Designing a minibinder against a rhodanese domain

How can a small protein grip a surface that mixes greasy side chains, charged groups and exposed backbone? This site, on a rhodanese domain-containing protein from Nitrososphaerota, has all three. A binder must cover the nonpolar patches while giving any polar group it buries a partner to replace water.

Target sequence: MLEYLSHPHVSMLDGGMTKWKNEGLAWNTIPVNNKPTNFSGTPNPKILVGFQYVLDNLNKVTILDVRSKEEFSGDLIRAARGGHIPTAINIDYAENLSHDGTIKNDEQLSKLYQIPKEKEIVTYCQGAYRAANTFVVLKKLGFSNVKVYLGSWGEWGNKLELPVE

Starting binder, 88 residues: DESPIERFERAAREAAERGDALLLFVADAEEDDVGLMVIRFPDGSYEARYNDRDGSREIEVDGDDFILADGRRVTLEELVDYVLERIQ

Predicted complex (target, then binder):
């Protein structure tokens, strides 16, 4: 029961609802929001970032914590420390989903993400899954500069030298 | 029937024809300390990152091969299989 509520409802296979649970892997296409300039010799900026990138850019980018409110506040602790990455805003990835588990429509999703489309956004969660879901949603909404901190709270919360809020 | 990797490869070709990147991730449903994220860009290049209980690390990519932390050179299929075994 609860396991099904934790699965992404973004189409991860061939346009249908995800079958990710049964195979342990998922994929989706993501639009390239600007012209793909990577072919002209300019290095493509990394999309998958580590803790040092996040630390160096805390005040320069929008850090988007897609965990639950309880995880964000520190009421639920899932690493050595509770709380969140400094400067982060919280939009639970479940907000991307309608009550029946399907992805909300573009109008509803746009209201959740009142961030300039050009602003750099770094998503993170506890591990990988929820951040990847919101990454796909943001790319499909036309956000041009979205990155994923894959190490997420499972890494950040356990590295005692990193700041927390 | 088509294997998961065969489906991925077909999806990757279709995405590239549209100029789209393809995102692949392998993880437990949620809150797993083990995970893999791979992005295949329309030009055929890759970006990959892996995390486990010991931390998160970028995976070096050389053409179509991925270099594990221990120096093993693996294909995408082998990389996915490696991660799937760790989350089983």
């Amino acid at each position: 029961m609860l396991e099904y509520l934790s699965h992404p409802h973004v189409s991860m296979l061939d346009g249908g609802m995800t079958k990710w649970k049964n195979e342990g892997l998922a994929w989706n296409t993501i639009p390239v929001n600007n012209k793909p300039t990577n072919f002209s010799g300019t290095p493509n900026p990394k999309i998958l970032v580590g803790f040092q990138y996040v630390l160096d850019n805390l005040n320069k980018v929008t850090i988007l914590d897609v965990r639950s409110k309880e995880e964000f506040s520190g009421d639920l602790i899932r690493a050595a420390r509770g709380g969140h990455i400094p400067t982060a805003i919280n939009i639970d990835y479940a907000e991307n989903l309608s009550h029946d588990g399907t992805i909300k429509n573009d109008e509803q999703l746009s209201k959740l993400y009142q961030i300039p489309k050009e602003k750099e956004i770094v998503t993170y969660c506890q591990g990988a899954y929820r951040a990847a879901n919101t990454f796909v949603v943001l790319k499909k909404l036309g956000f041009s500069n979205v990155k994923v901190y894959l190490g997420s709270w499972g890494e950040w919360g356990n590295k005692l030298e990193l700041p927390v809020e | 029937d088509e294997s998961p990797i065969e489906r991925f490869e077909r999806a990757a070709r279709e995405a590239a024809e549209r100029g789209d990147a393809l995102l692949l991730f392998v993880a437990d449903a949620e809150e797993d300390d083990v995970g893999l994220m791979v992005i295949r860009f329309p030009d055929g290049s890759y970006e990959a990152r892996y995390n486990d209980r010991d931390g998160s690390r970028e995976i070096e990519v050389d053409g179509d091969d991925f270099i594990l932390a221990d120096g093993r050179r693996v294909t995408l299929e082998e990389l996915v299989d490696y991660v799937l075994e760790r989350i089983q």

All structures and binding effects here are computed; none of these binders has been made or tested. Each round mutates the reference, meaning the best binder so far, and is compared with it. Mutations always refer to the binder, and target residues are marked as such.

Round 1. What does Tyr50Trp do in the third strand? Prediction: affinity is essentially unchanged. Both rings only graze target Leu150, so the larger one apparently finds nothing more to cover. New backbone hydrogen bonds elsewhere, to target Gly24 and Gly127, bring no net gain, and the starting design remains the reference.

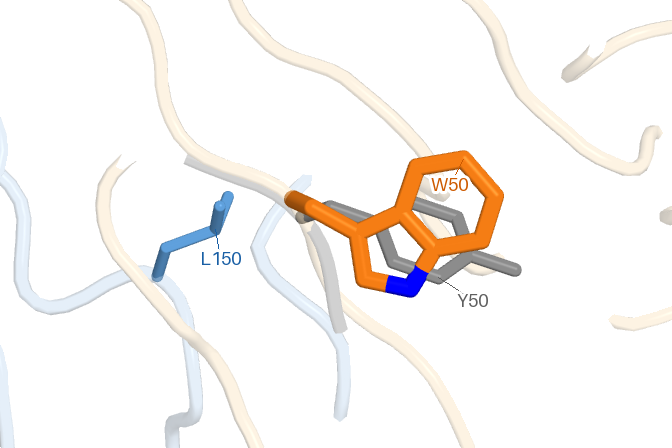
Tyr50Trp beside target Leu150, with the old side chain gray, the new one orange and target residues blue, as in all the close-ups. Each close-up shows one of several predicted models, with close polar atoms joined by dashes; a bond that most other predictions lack is treated as absent in the text.

Round 2. How does Leu22Phe + Ile39Thr fare, in the first and second strands? Prediction: the modelled interface deteriorates sharply. Leu22 lies against target Trp27 and Thr29, whereas phenylalanine trades Trp27 for Pro31. Ile39 rests on target Ile47 and Leu48, but the smaller, polar threonine only brushes Leu48. The binder shifts and loses a backbone hydrogen bond to target Ile30. Either mutation could be responsible, and neither is kept.

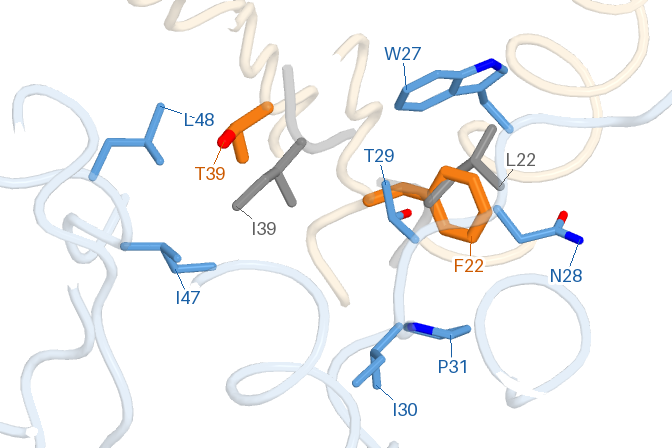
Leu22Phe + Ile39Thr, with target Trp27, Thr29, Pro31, Ile47 and Leu48.

Round 3. What follows from Met37Val in the second strand? Prediction: the binder is much less likely to bind, by the model. Methionine reaches target Leu48, Phe135, Val148 and Leu150, while valine retains only the two leucines. The binder moves, and its Leu23 also loses target Phe135. This nonpolar patch seems to need a long, flexible side chain, so Met37 stays.

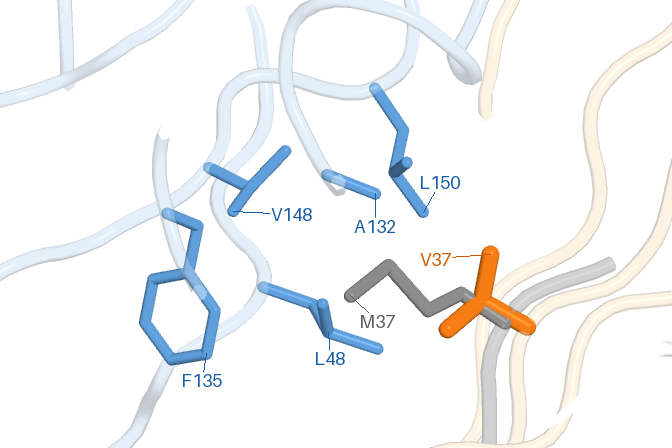
Met37Val among target Leu48, Phe135, Val148 and Leu150.

Round 4. What happens with Asp33Val + Asn51Thr, in a loop and the third strand? Prediction: the pair comes out about level with the reference. Position 33 swaps a glancing contact with target Gln126 for one with Gly127, and threonine at 51 largely gives up asparagine's packing on target Leu150. The binder's Asp32 gains a salt bridge to target Arg78, so gains and losses may cancel. The reference is unchanged.

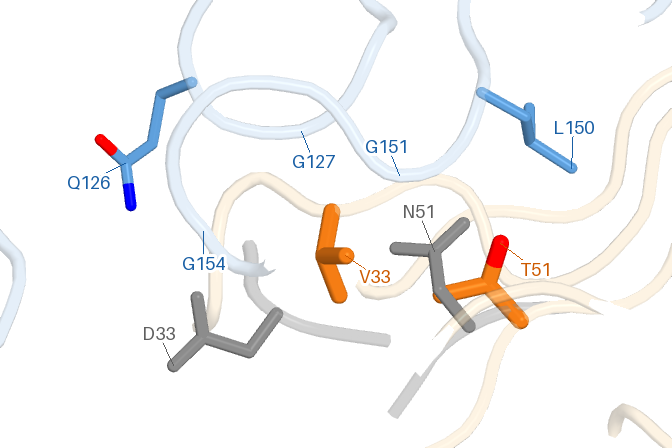
Asp33Val + Asn51Thr, with target Gln126, Gly127 and Leu150.

Round 5. How does the loop after the first strand respond to Asp28Val? Prediction: affinity falls steeply. Aspartate only skims target Trp20, and valine only skims target Met17, so direct contacts explain little. The binder's Phe25 does lose its packing on target Ala26, though polar contacts form elsewhere. Perhaps a branched, nonpolar residue favors a different loop shape. Asp28 is retained.

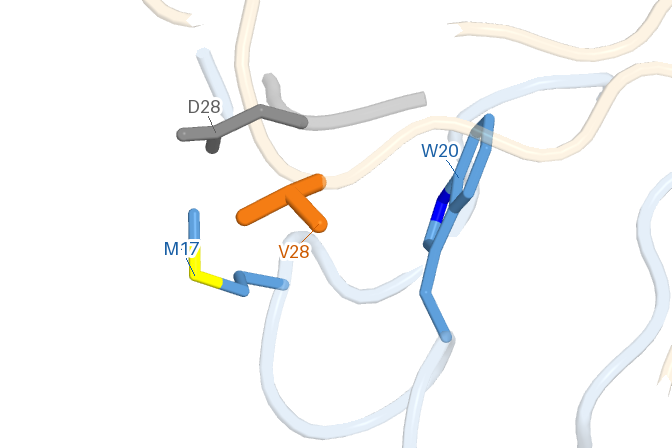
Asp28Val near target Met17 and Trp20.

Round 6. What is the effect of Arg18Tyr in the first helix? Prediction: the variant comes out behind. Arginine has a marginal contact with target Thr29, and tyrosine has no lasting contact at all. The binder settles differently, with its Arg7 leaving target Trp27, which suggests an indirect cost. The mutation is dropped.

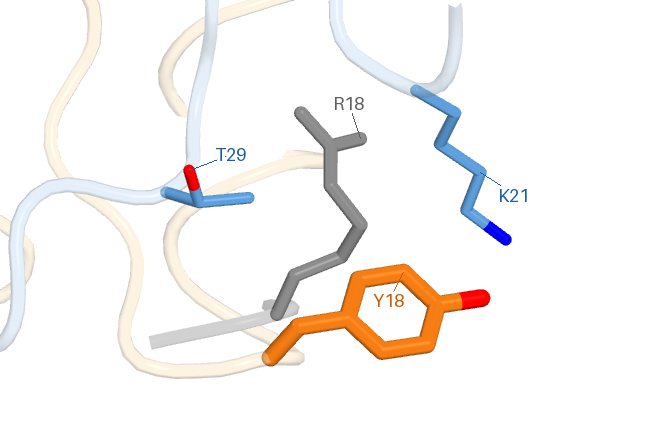
Arg18Tyr, with target Lys21 and Thr29.

Round 7. What does Glu30Ile do in the loop after the first strand? Prediction: the modelled interface improves. Neither side chain holds a steady contact with the target here, but the binder repositions. Its Ala27 and Ala29 now rest on target Tyr129, and its Asp32 hydrogen-bonds to the backbone of target Gln126, while contacts with target Met12 and Gly24 disappear. Removing a charge from this acidic loop may help it settle against the target. The Glu30Ile design becomes the reference.

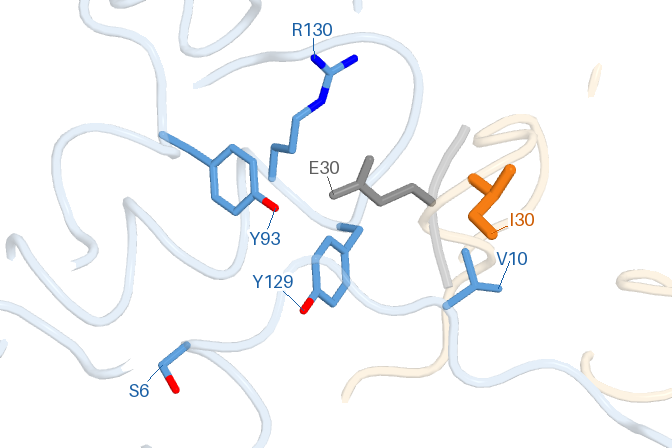
Glu30Ile, with target Tyr93, Tyr129 and Arg130.

Round 8. How does Ala48Phe + Glu77Ser fare, in the third strand and second helix? Prediction: the pair is expected to reduce affinity greatly. Phenylalanine, like alanine, makes only fleeting contact with target Leu48. Serine cannot maintain the salt bridge from Glu77 to target Lys21, and the binder is displaced. The lost charge pair or the added bulk could be to blame, and both mutations are discarded.

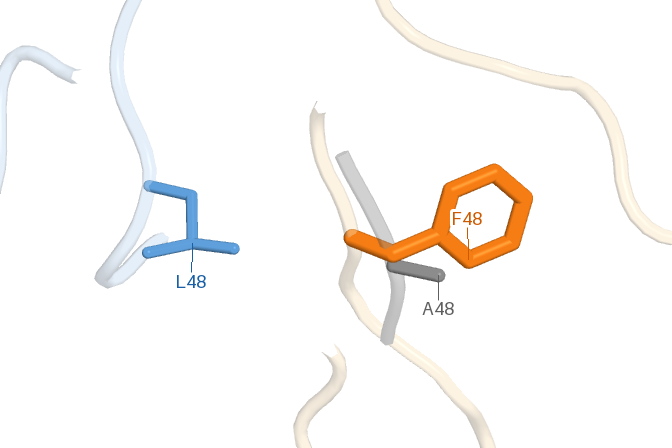
Ala48Phe beside target Leu48.

Round 9. What comes of Arg7Lys + Asn51Gly, in the first helix and third strand? Prediction: affinity rises. Lysine gives up arginine's packing on target Trp27. Glycine loses asparagine's packing on target Leu150 and Gly151 and its hydrogen bond to the Leu150 backbone. As the binder shifts, however, its Ser56 takes over the bond and packing at target Leu150, and its Arg49 bonds to the backbone of target Val49. Glycine may make room for this arrangement, but neither mutation is tested alone. Both join Glu30Ile in the reference.

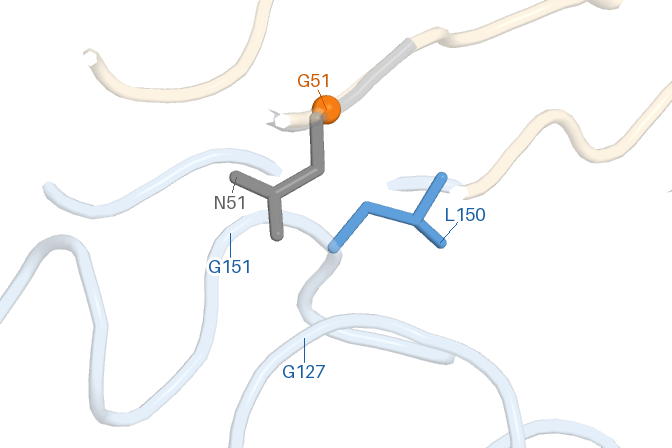
Asn51Gly, with target Gly127, Leu150 and Gly151.

Round 10. What does Leu24Gln + Arg49Trp do in the first and third strands? Prediction: the design falls far behind. Glutamine still lies on target Trp27, but offers the ring a more polar partner. Tryptophan loses arginine's packing on target Leu150 and its bond to target Val49, bonding to the target's Leu48 backbone instead. The binder moves, and the backbone pairing between its Phe25 and target Ala26 breaks. The cost cannot be assigned to one mutation, and the reference stands.

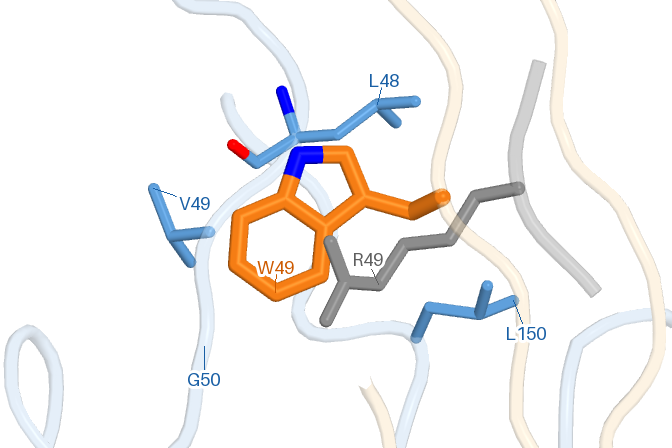
Arg49Trp against target Leu48, Val49, Gly50 and Leu150.

Round 11. How does Leu23Met + Glu47Leu behave, also in the first and third strands? Prediction: binding becomes much less likely, by the model. Methionine preserves the backbone pairing with target Asn28 and the packing on target Ile30, but loses target Phe135. Glu47 lies along target Lys46, Ile47 and Leu48 and hydrogen-bonds to the backbone of the last two. Leucine cannot form those bonds and touches only Leu48. Both losses may contribute, and neither mutation is carried forward.

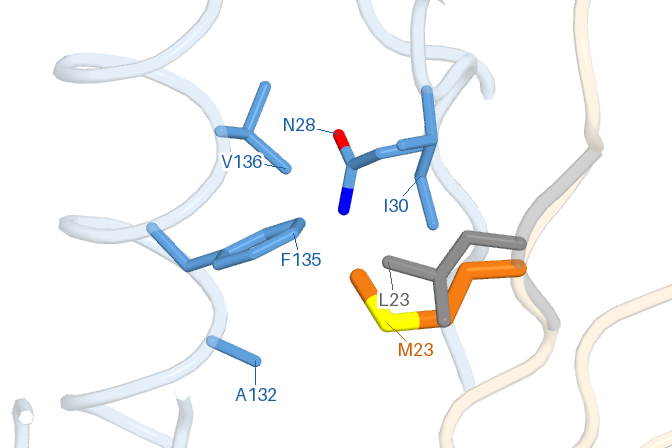
Leu23Met, with target Asn28, Ile30 and Phe135.

Round 12. What happens with the two loop mutations Asp28Leu + Pro42Phe? Prediction: the pair comes out far behind, with no reliable placement on the target, so its contacts are unknown. In the reference, Asp28 grazes target Tyr129 and Pro42 sits on target Val32. The result echoes round 5, where position 28 also becomes nonpolar, but losing proline's rigidity could matter too. Neither mutation is adopted.

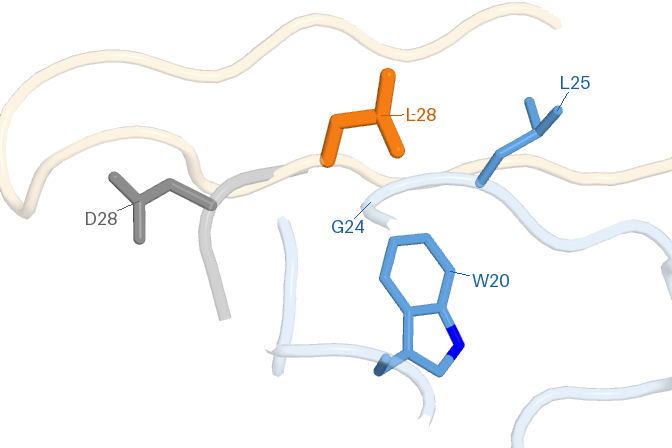
Asp28Leu laid onto the reference's pose, near target Trp20, Gly24 and Leu25.

Round 13. How does the first strand respond to Leu22Tyr + Val26Glu? Prediction: affinity drops heavily, and the binder's position becomes uncertain. Leu22 ordinarily covers target Trp27 and Thr29, while Val26 meets target Leu25. A ring at 22 may fit poorly, as round 2 also allows, or a charge at 26 may clash with its greasy surroundings. The two cannot be separated, and the reference is kept.

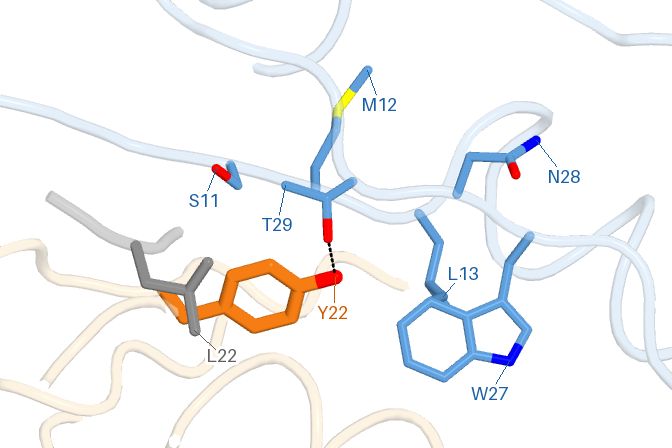
Leu22Tyr, with target Trp27, Asn28 and Thr29.

Round 14. What follows from Ala27Thr + Ser56Lys, in the first and fourth strands? Prediction: the modelled interface deteriorates severely, leaving no trustworthy arrangement to inspect. Ala27 pairs its backbone with target Gly24 and nestles against target Tyr129. Ser56 hydrogen-bonds to the target's Leu150 backbone and, through its own backbone, to target Glu155. Larger side chains might crowd either spot, so the cause stays open. Both small residues remain.

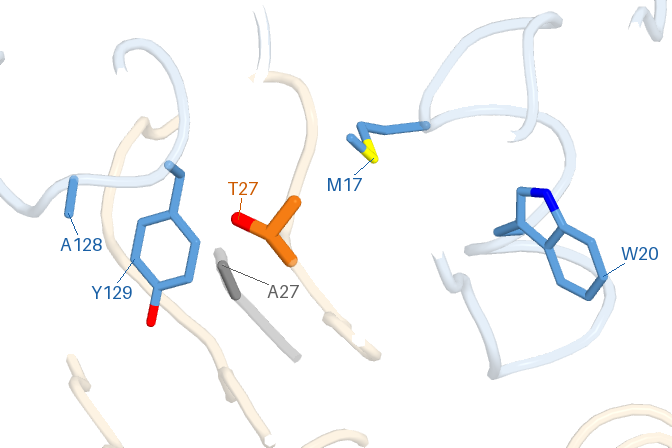
Ala27Thr, with target Met17, Trp20, Ala128 and Tyr129.

Round 15. What is the effect of Leu23His in the first strand? Prediction: it is expected to reduce affinity. Histidine keeps the backbone pairing with target Asn28, adds a hydrogen bond to that residue and touches target Phe135 and Val136, but leaves target Ile30. The binder shifts, and its Met37 loses target Ala132 and Leu150 while gaining Phe135. Leucine may fit best because it spans both Ile30 and Phe135, which neither histidine nor methionine manages. Leu23 stays.

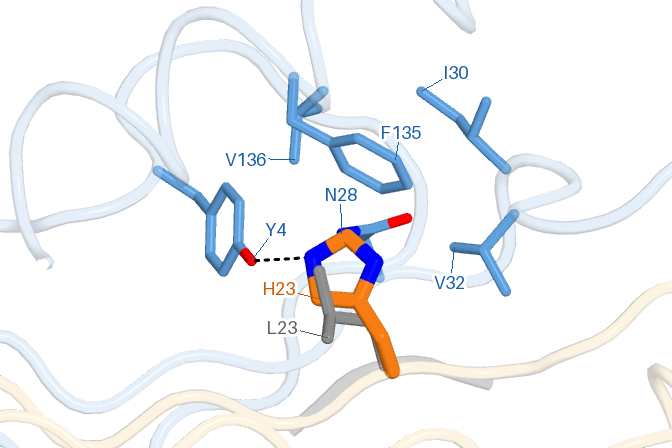
Leu23His among target Asn28, Ile30, Phe135 and Val136.

Round 16. What does Glu47Val do in the third strand? Prediction: the variant is far less likely to bind, by the model, and cannot be placed with confidence. Valine has no carboxylate to accept hydrogen bonds from the backbone of target Ile47 and Leu48. Leucine in round 11 shares that lack, so these bonds probably help anchor the binder. Glu47 is retained.

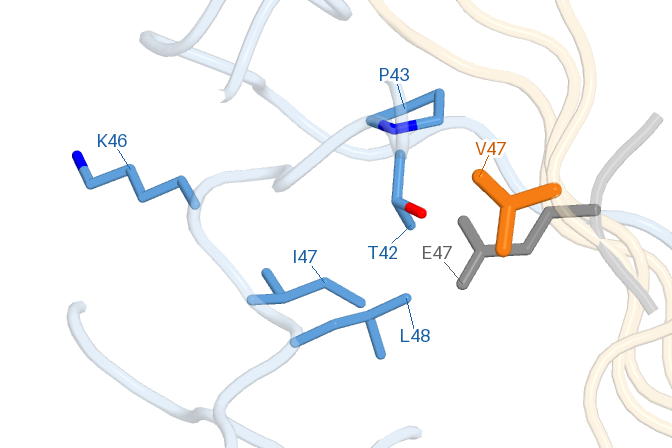
Glu47Val, with target Lys46, Ile47 and Leu48.

The best design overall is the reference from round 9, carrying Arg7Lys + Glu30Ile + Asn51Gly. It comes out ahead of the start in the prediction, with a confidently modelled interface.

Final binder: DESPIEKFERAAREAAERGDALLLFVADAIEDDVGLMVIRFPDGSYEARYGDRDGSREIEVDGDDFILADGRRVTLEELVDYVLERIQ

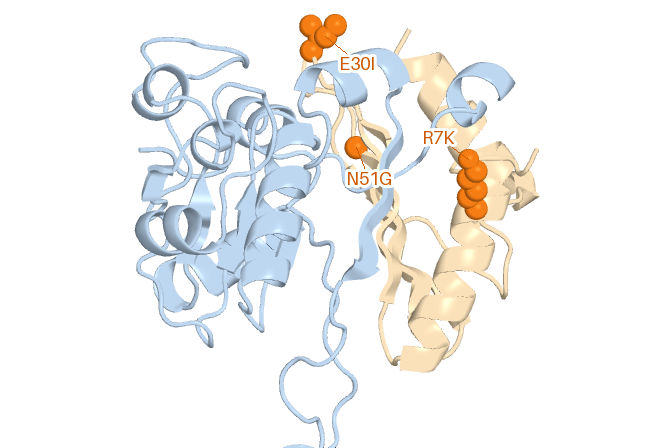
The final complex, with the target pale blue, the binder pale orange and the side chains that differ from the start as orange spheres.

What does this target want from a binder? The predictions favor a strand, binder residues 21 to 27, that pairs its backbone with target Gly24, Ala26, Asn28 and Ile30 and presents nonpolar side chains. Leucine is preferred at binder position 23, and long, flexible methionine at 37 for the patch around target Leu48, Val148 and Leu150. Binder Leu22, Leu24, Val26 and Ile39 add nonpolar packing, although they are only changed in pairs.

Among polar contacts, the predictions favor glutamate at binder position 47, facing the target's Ile47 and Leu48 backbone. In the final model, binder Arg49 and Ser56 also bond to target backbone. Binder Asp32, never mutated, bonds to the backbone of target Gln126 through Tyr129 and forms a salt bridge with target Arg130.

The binder's side chains can also matter through how it sits: the predictions favor isoleucine over glutamate at 30, and lysine at 7 together with glycine at 51. They argue against shortening Met37, making Asp28 or Glu47 nonpolar, placing tyrosine at 18, or adding bulk at 27 and 56 together.